Side-chain changes in a nanobody designed against a photo-lyase-related protein

The target was deoxyribodipyrimidine photo-lyase-related protein from Enterobacter, possibly a single domain of it.

Target sequence: MTELRLILGDQLNPHHSWFDACNPNVIYVMLELRAETAYVLHHAQKVIAIFAAMRAFASALKEKGHRVRYVRLSDGSNRGALEDNLNALVAHYGADRVIWQEPDEWRLDTQLQAWANAASVETACVSSEHFFTHP

Starting nanobody, numbered sequentially along the chain: QVKLQQSGGGLVQPGGSLRLSCAASESIPSRYILGWYRQAPGNQRELVATIISSGATWYADSVKGRFTISRDNAKNTVYLQMNNLEPGDTAVYYCNLIIIYSYGSLDLYWGQGTQVTVSS

Here is the predicted structure of the unmutated complex.
């Protein structure tokens, strides 16, 4: 059983319960998308900084032994749209399940729910655990 | 209103070292992205290194292994240790702070810039 877990750019929380232990059946997915970042961010420099933060988080997860598939904006494999990338990754890994954390932004939440309704694989949405902050 | 005060640049010979500092005027909230950018004459500003609130770091390939970003949370200060400097590292270096709020809202702040010149 292969499970994809999508991490969004505002969900870079190493204390989320997802990261408590390594699981060889789980692949964390992070995507650099122009449309998503343009909607959330209003400035090109904010976009670049968010992508750098995502890359730092992905590197830290890999150092702890987690499996991470990171798709850069400039990668030839990047299909541009969130849905197209998720479909391609599901096919590539033969994934049985896709999970994401609840987005803060309603348009992204709507987009993921619509994708899930048409998806051929099991999907789920879990808490972002944003309320579990540390000093 | 957060202000970022930079220090530590200058002229060095190839192979030399410098440490840049960037101090924030106030405590930084718990969710943030700190970074160092550089801009050489005639070029666009490029991201060099990033540290996020978890302590995770990222480096551009051109500086990996030579530059180290670090933070002193008690002093609200971020550092860039630059070793084995090359003429290609000559640029104005800017620190950057992004504060992340709920619902995707972001504030962005820049330091004033610090010249680094690597020359014989």
């Amino acid at each position: 059983m292969t499970e994809l877990r999508l991490i969004l750019g505002d969900q870079l929380n190493p204390h989320h319960s997802w990261f408590d232990a390594c699981n060889p059946n789980v692949i964390y997915v992070m995507l650099e998308l122009r449309a998503e970042t343009a909607y959330v961010l209003h400035h090109a420099q904010k976009v670049i900084a968010i992508f750098a933060a995502m890359r730092a988080f992905a590197s830290a997860l890999k150092e702890k032994g987690h499996r991470v598939r990171y798709v850069r904006l400039s990668d030839g494999s990047n299909r541009g749209a969130l849905e197209d990338n998720l479909n391609a990754l599901v096919a590539h890994y033969g994934a049985d399940r896709v999970i994401w954390q609840e987005p803060d932004e309603w348009r992204l939440d709507t987009q993921l729910q619509a994708w899930a309704n048409a998806a051929s694989v099991e999907t789920a949405c879990v808490s972002s655990e944003h309320f579990f902050t540390h000093p | 209103q957060v202000k970022l005060q930079q220090s530590g640049g200058g002229l060095v010979q190839p192979g030399g070292s410098l440490r840049l500092s960037c101090a924030a005027s106030e405590s930084i909230p718990s969710r943030y992205i700190l970074g160092w950018y550089r801009q050489a004459p005639g070029n666009q500003r490029e991201l060099v290194a990033t540290i996020i609130s978890s302590g995770a770091t990222w480096y551009a390939d051109s500086v990996k292994g030579r530059f180290t970003i670090s933070r002193d949370n008690a002093k609200n200060t971020v550092y860039l240790q630059m070793n084995n400097l090359e003429p290609g590292d000559t640029a104005v270096y800017y620190c950057n702070l992004i504060i992340i709020y709920s619902y995707g809202s972001l504030d962005l702040y820049w330091g004033q810039g610090t010249q680094v010149t690597v020359s014989s």

All structures and binding effects described here were predicted by computation, and none was measured.

Candidate 1. The change T50->G removed a side chain in the binder's CDR2 that rested against target A52. Predicted affinity fell sharply, and the starting design remained the incumbent. No reliable pose emerged. Threonine may fill a small space against the target helix that glycine would leave empty.

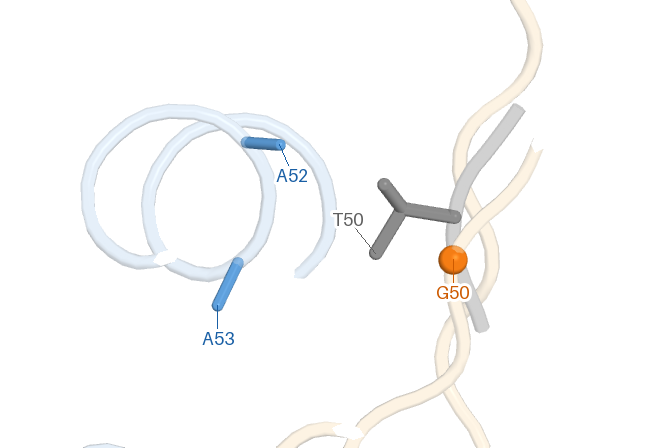
Binder change T50->G near target A52 and A53, with the old side chain in gray, the new one in orange and target residues in blue. Throughout, dashed lines are the polar contacts of just the one model drawn; the text follows the consensus of the predictions, so the two can differ.

Candidate 2. In CDR3, L106->P replaced a leucine that touched target K46 and I50 and formed a backbone hydrogen bond with K46. The variant was far less likely to bind, by the model, and was dropped. Its position on the target was uncertain. Proline lacks an amide hydrogen and restricts the backbone, so it may have disrupted both the bond and the packing.

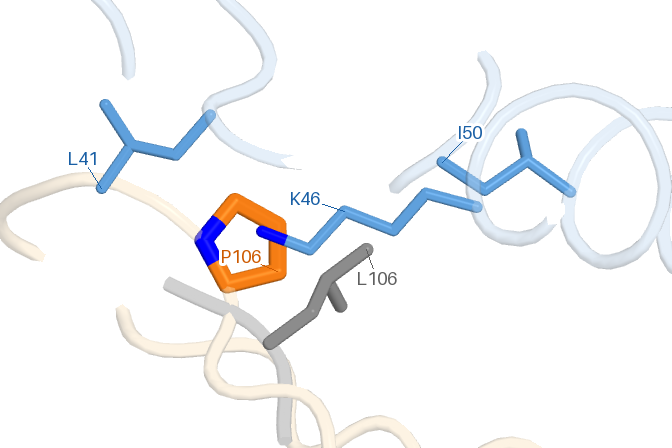
Binder change L106->P, shown with target L41, K46 and I50.

Candidate 3. The CDR2 change I52->Y put an aromatic ring where isoleucine had met target A53 and F57. A large drop in predicted affinity left the incumbent in place. The complex could not be modelled with confidence, perhaps because tyrosine fits this nonpolar patch less well than a compact aliphatic group.

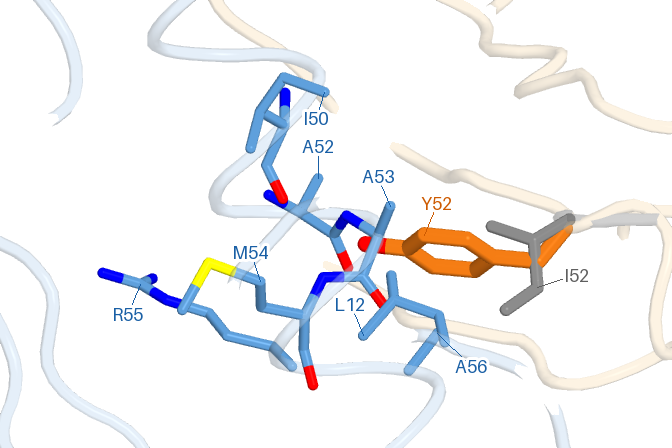
Binder change I52->Y, overlaid on the earlier design's pose, with target L12, A53 and A56.

Candidate 4. Binder L108, in CDR3, lay against target Q45 and K46 and underwent the change L108->F. Predicted affinity fell, and the change was not kept. No dependable pose was found. A rigid ring may be hard to accommodate beside these long polar side chains.

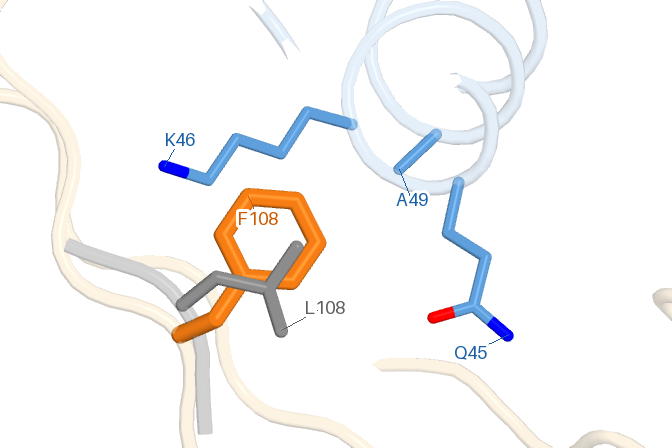
Binder change L108->F beside target Q45, K46 and A49.

Candidate 5. With T50->K, a long, positively charged side chain replaced the binder threonine adjoining target A52. The model judged this candidate much less likely to bind, and it was discarded without a settled pose. Together with the glycine result, this suggested a snug site that needs filling but has little room for lysine.

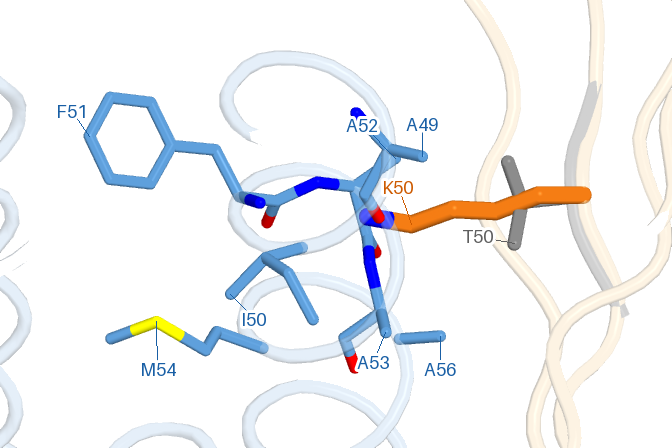
Binder change T50->K, overlaid on the earlier design's pose, with target A49, A52 and A53.

Candidate 6. The binder changes I52->R and L108->V were made together, at residues that had contacted target A53 and F57, and target Q45 and K46, respectively. Predicted affinity fell steeply, and neither was retained. The pose was unresolved. Arginine's charge would plausibly suit the nonpolar patch poorly, but its effect could not be separated from that of the shorter valine.

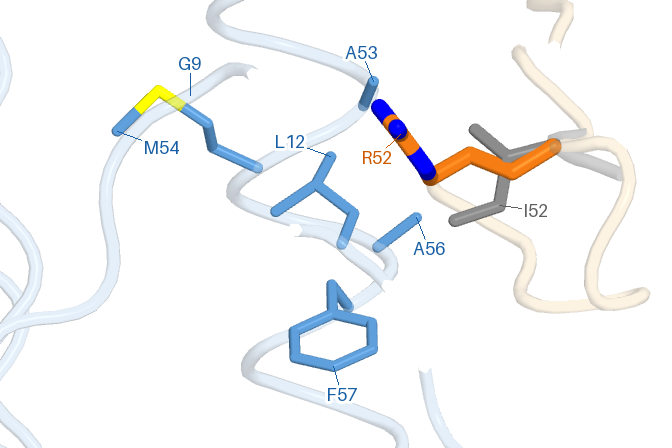
Binder change I52->R, overlaid on the earlier design's pose, with target L12, A53 and F57.

Candidate 7. In CDR3, I98->L shifted the branch point of a side chain that touched target A49. Predicted affinity rose greatly, and this design became the incumbent. The leucine contacted target K46 and I50 instead. Elsewhere, binder R31 gained a salt bridge with target D104, and binder I52 reached target L12. Branching farther from the backbone probably let the side chain fit the helix better, allowing the other loops to settle.

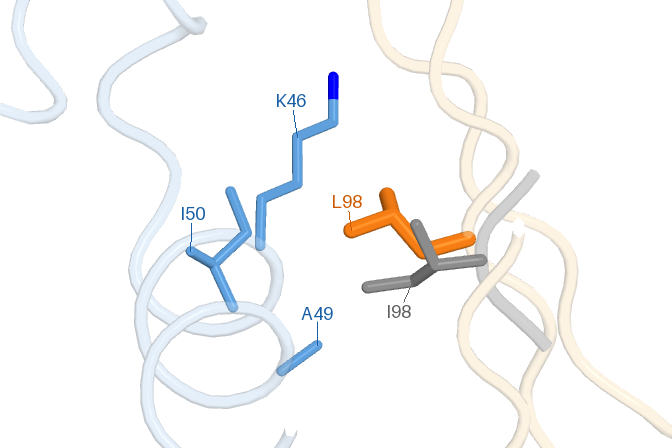
Binder change I98->L with target K46, A49 and I50.

Candidate 8. The change L98->F enlarged the binder residue now lying against target K46 and I50. By the model, binding became far less likely, so leucine stayed. Phenylalanine touched target K46 and A49 but not I50. The binder also lost R31's salt bridge with target D104, I52's contact with target L12 and W110's hydrogen bond to target Q45. Such scattered losses suggested that the ring nudged the whole binder out of place.

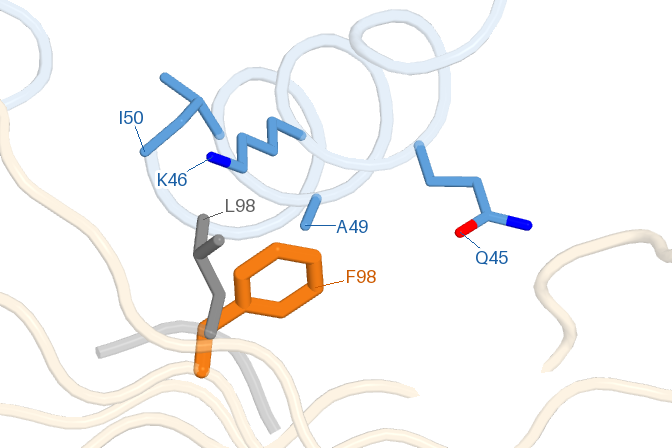
Binder change L98->F with target Q45, K46, A49 and I50.

Candidate 9. Binder I52, which contacted target L12, A53 and F57 in the incumbent, underwent the change I52->P. Predicted affinity fell a long way, and the candidate was set aside. No trustworthy pose was obtained. Like the earlier replacements here, proline probably could not reproduce isoleucine's fit, and it may also have distorted CDR2.

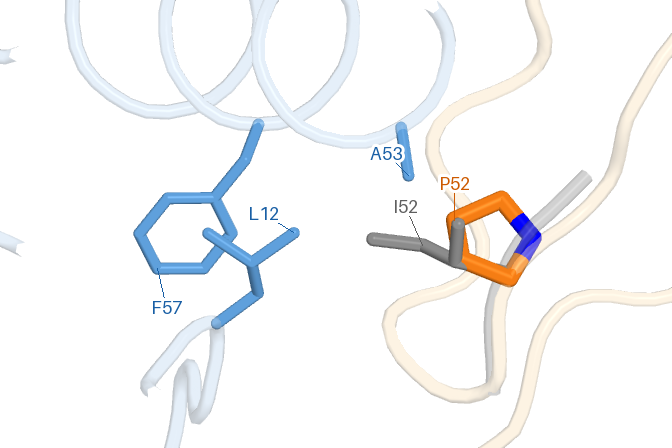
Binder change I52->P near target L12, A53 and F57.

Candidate 10. This candidate combined Y32->F, at a CDR1 residue with no stable target contact, and L108->I, at a binder residue touching target K46. It was much less likely to bind, by the model, and the incumbent stood. Binder F32 still made no stable contact, while I108 met target Q45 and K46. Binder Y37 gained a contact with target I48, and binder I52 lost target L12. These shifts did not explain so large a decline, and neither change could be singled out.

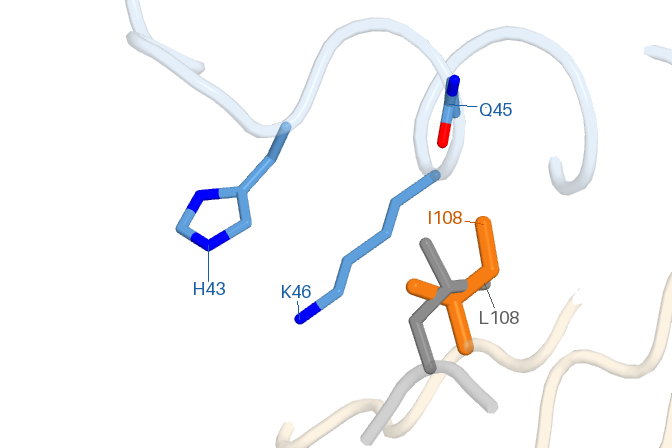
Binder change L108->I with target H43, Q45 and K46.

Candidate 11. The change S54->T added a methyl group to the CDR2 serine next to target P14. There was a large fall in predicted affinity, and serine was kept. Threonine still touched target P14, so the contacts offered no explanation.

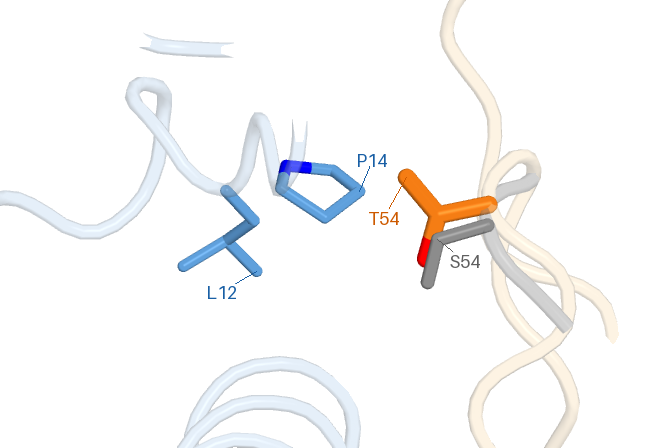
Binder change S54->T beside target L12 and P14.

Candidate 12. In CDR2, A56->G removed the methyl group that met the target's own A56. The model rated binding far less likely, and the change was rejected. No firm pose resulted. Glycine may have cost a close nonpolar contact while making the loop more flexible.

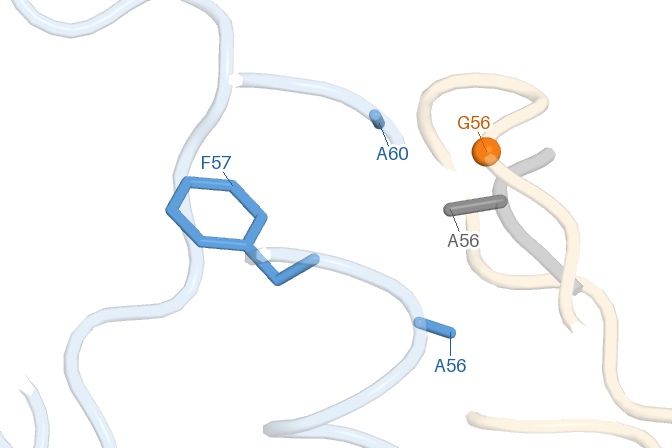
Binder change A56->G opposite target A56, F57 and A60.

Candidate 13. The change T50->D introduced a negative charge at the binder position facing target A52. Predicted affinity again fell sharply, leaving the incumbent unchanged. The model could not place the binder reliably. Aspartate is close to threonine in size, so this site probably depends on shape and neutrality as well as volume.

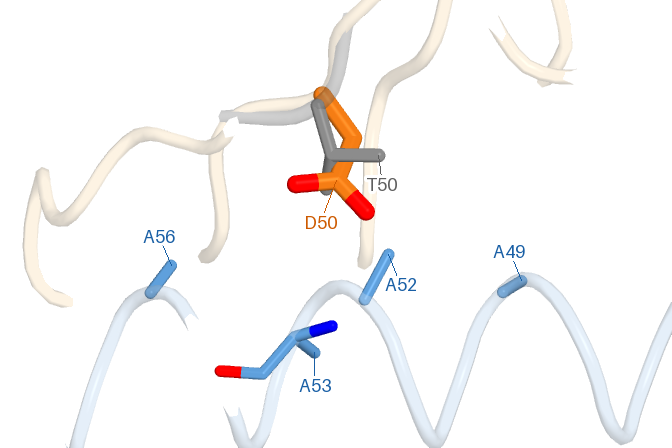
Binder change T50->D, overlaid on the earlier design's pose, with target A49, A52, A53 and A56.

Candidate 14. CDR3 received both G104->S, where glycine had only grazed target Y39 and V40, and L108->M, where leucine touched target K46. Predicted affinity rose, and the pair was carried forward in a new incumbent. Binder S104 formed a hydrogen bond with target E105, and M108 lay along target Q45 and K46. Binder Y103 gained contacts with target D10 and E36, including a backbone hydrogen bond to D10, although binder W110 lost its hydrogen bond to target Q45. The hydroxyl may have anchored the loop, and flexible methionine may suit its long neighbors, but neither change was tested alone.

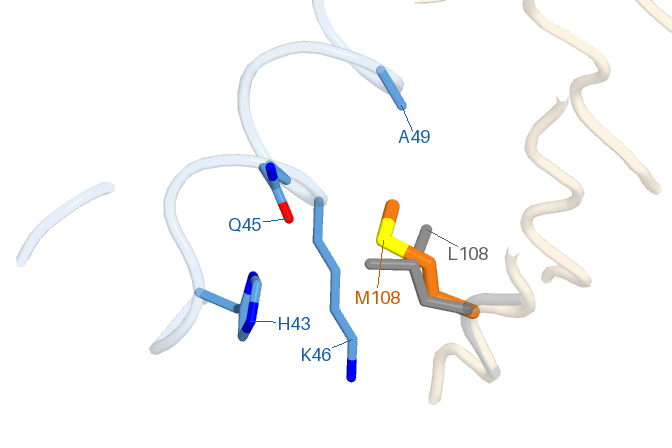
Binder change L108->M with target H43, Q45, K46 and A49.

Candidate 15. The change L98->I, at the binder residue contacting target K46 and I50, was paired with Y101->D, at a CDR3 residue marginally touching target D104. This candidate was less likely to bind, by the model, and was not adopted. Binder I98 only brushed target K46 and A49, and D101 remained marginal to target D104. Binder I33 lost target A49, and binder Y103 lost its packing and hydrogen bond with target D10. The decline agreed with the earlier preference for leucine, though repulsion between the aspartates may also have contributed.

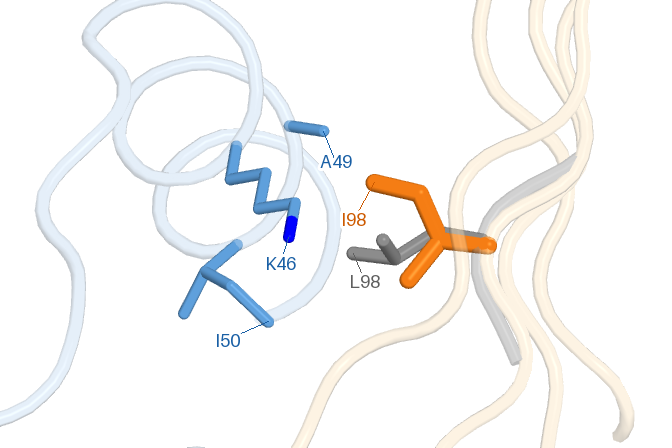
Binder change L98->I with target K46, A49 and I50.

Candidate 16. In CDR3, Y103->L replaced a tyrosine that touched target G9, D10, E36 and V40 and had a backbone hydrogen bond to D10. Predicted affinity rose, and the variant became the incumbent. Leucine kept that bond and the contacts with target G9 and D10, but exchanged E36 and V40 for target I50. Binder R31 also gained a hydrogen bond to target H130. The smaller aliphatic side chain probably nestled better against the nonpolar helix face.

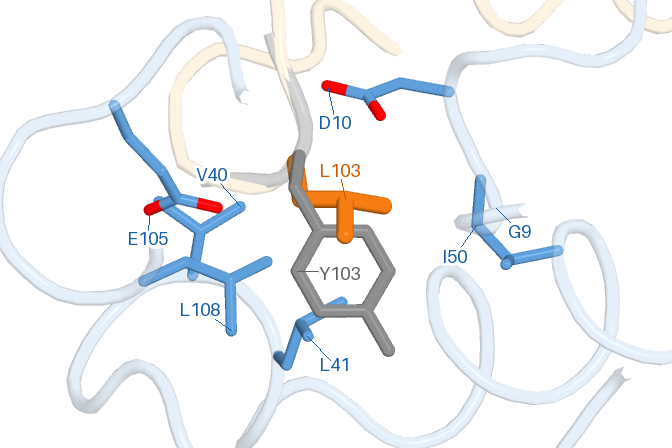
Binder change Y103->L with target G9, D10, V40 and I50.

Candidate 16 was the best design overall, carrying I98->L, Y103->L, G104->S and L108->M. It had a confidently modelled interface and was far more likely to bind than the starting design, by the model.

Final nanobody sequence: QVKLQQSGGGLVQPGGSLRLSCAASESIPSRYILGWYRQAPGNQRELVATIISSGATWYADSVKGRFTISRDNAKNTVYLQMNNLEPGDTAVYYCNLLIIYSLSSLDMYWGQGTQVTVSS

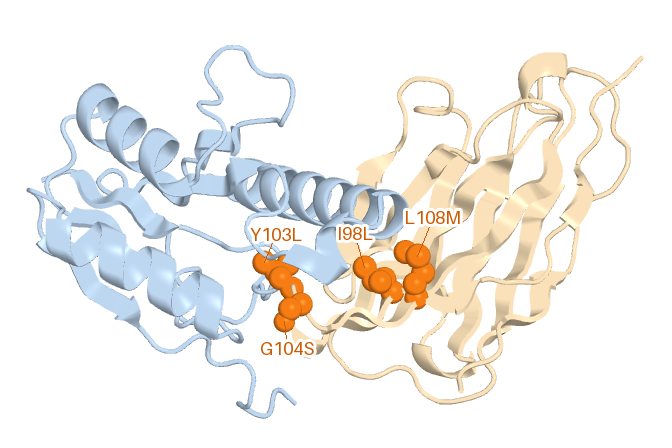
The whole final complex, with the target in pale blue, the binder in pale orange and side chains that differ from the start as orange spheres.

The predictions favored a close, largely aliphatic fit along the target helix from Q45 to F57. Target I50 was central, contacted by binder I33 and by leucines at 98, 103 and 106, with L106 also forming a backbone hydrogen bond to target K46. In CDR2, the model preferred threonine at 50 against target A52, isoleucine at 52 against target L12, A53 and F57, and the small S54 and A56 against target P14 and A56. Binder L47, W58 and W110 added contacts but were never varied.

Around this core, the favored design used polar groups to engage the target's loops. Binder R31 bonded to target D10, D104 and H130, the backbone of binder L103 to target D10, and binder S104 to target E105. That serine was favored jointly with methionine at binder 108, beside target Q45 and K46.

The predictions argued against aromatic rings at binder 52, 98 and 108, charge at 50 and probably 52, proline at 52 and 106, and glycine at 50 and 56. Even conservative changes mattered in the model, which preferred serine to threonine at 54 and leucine to isoleucine at 98.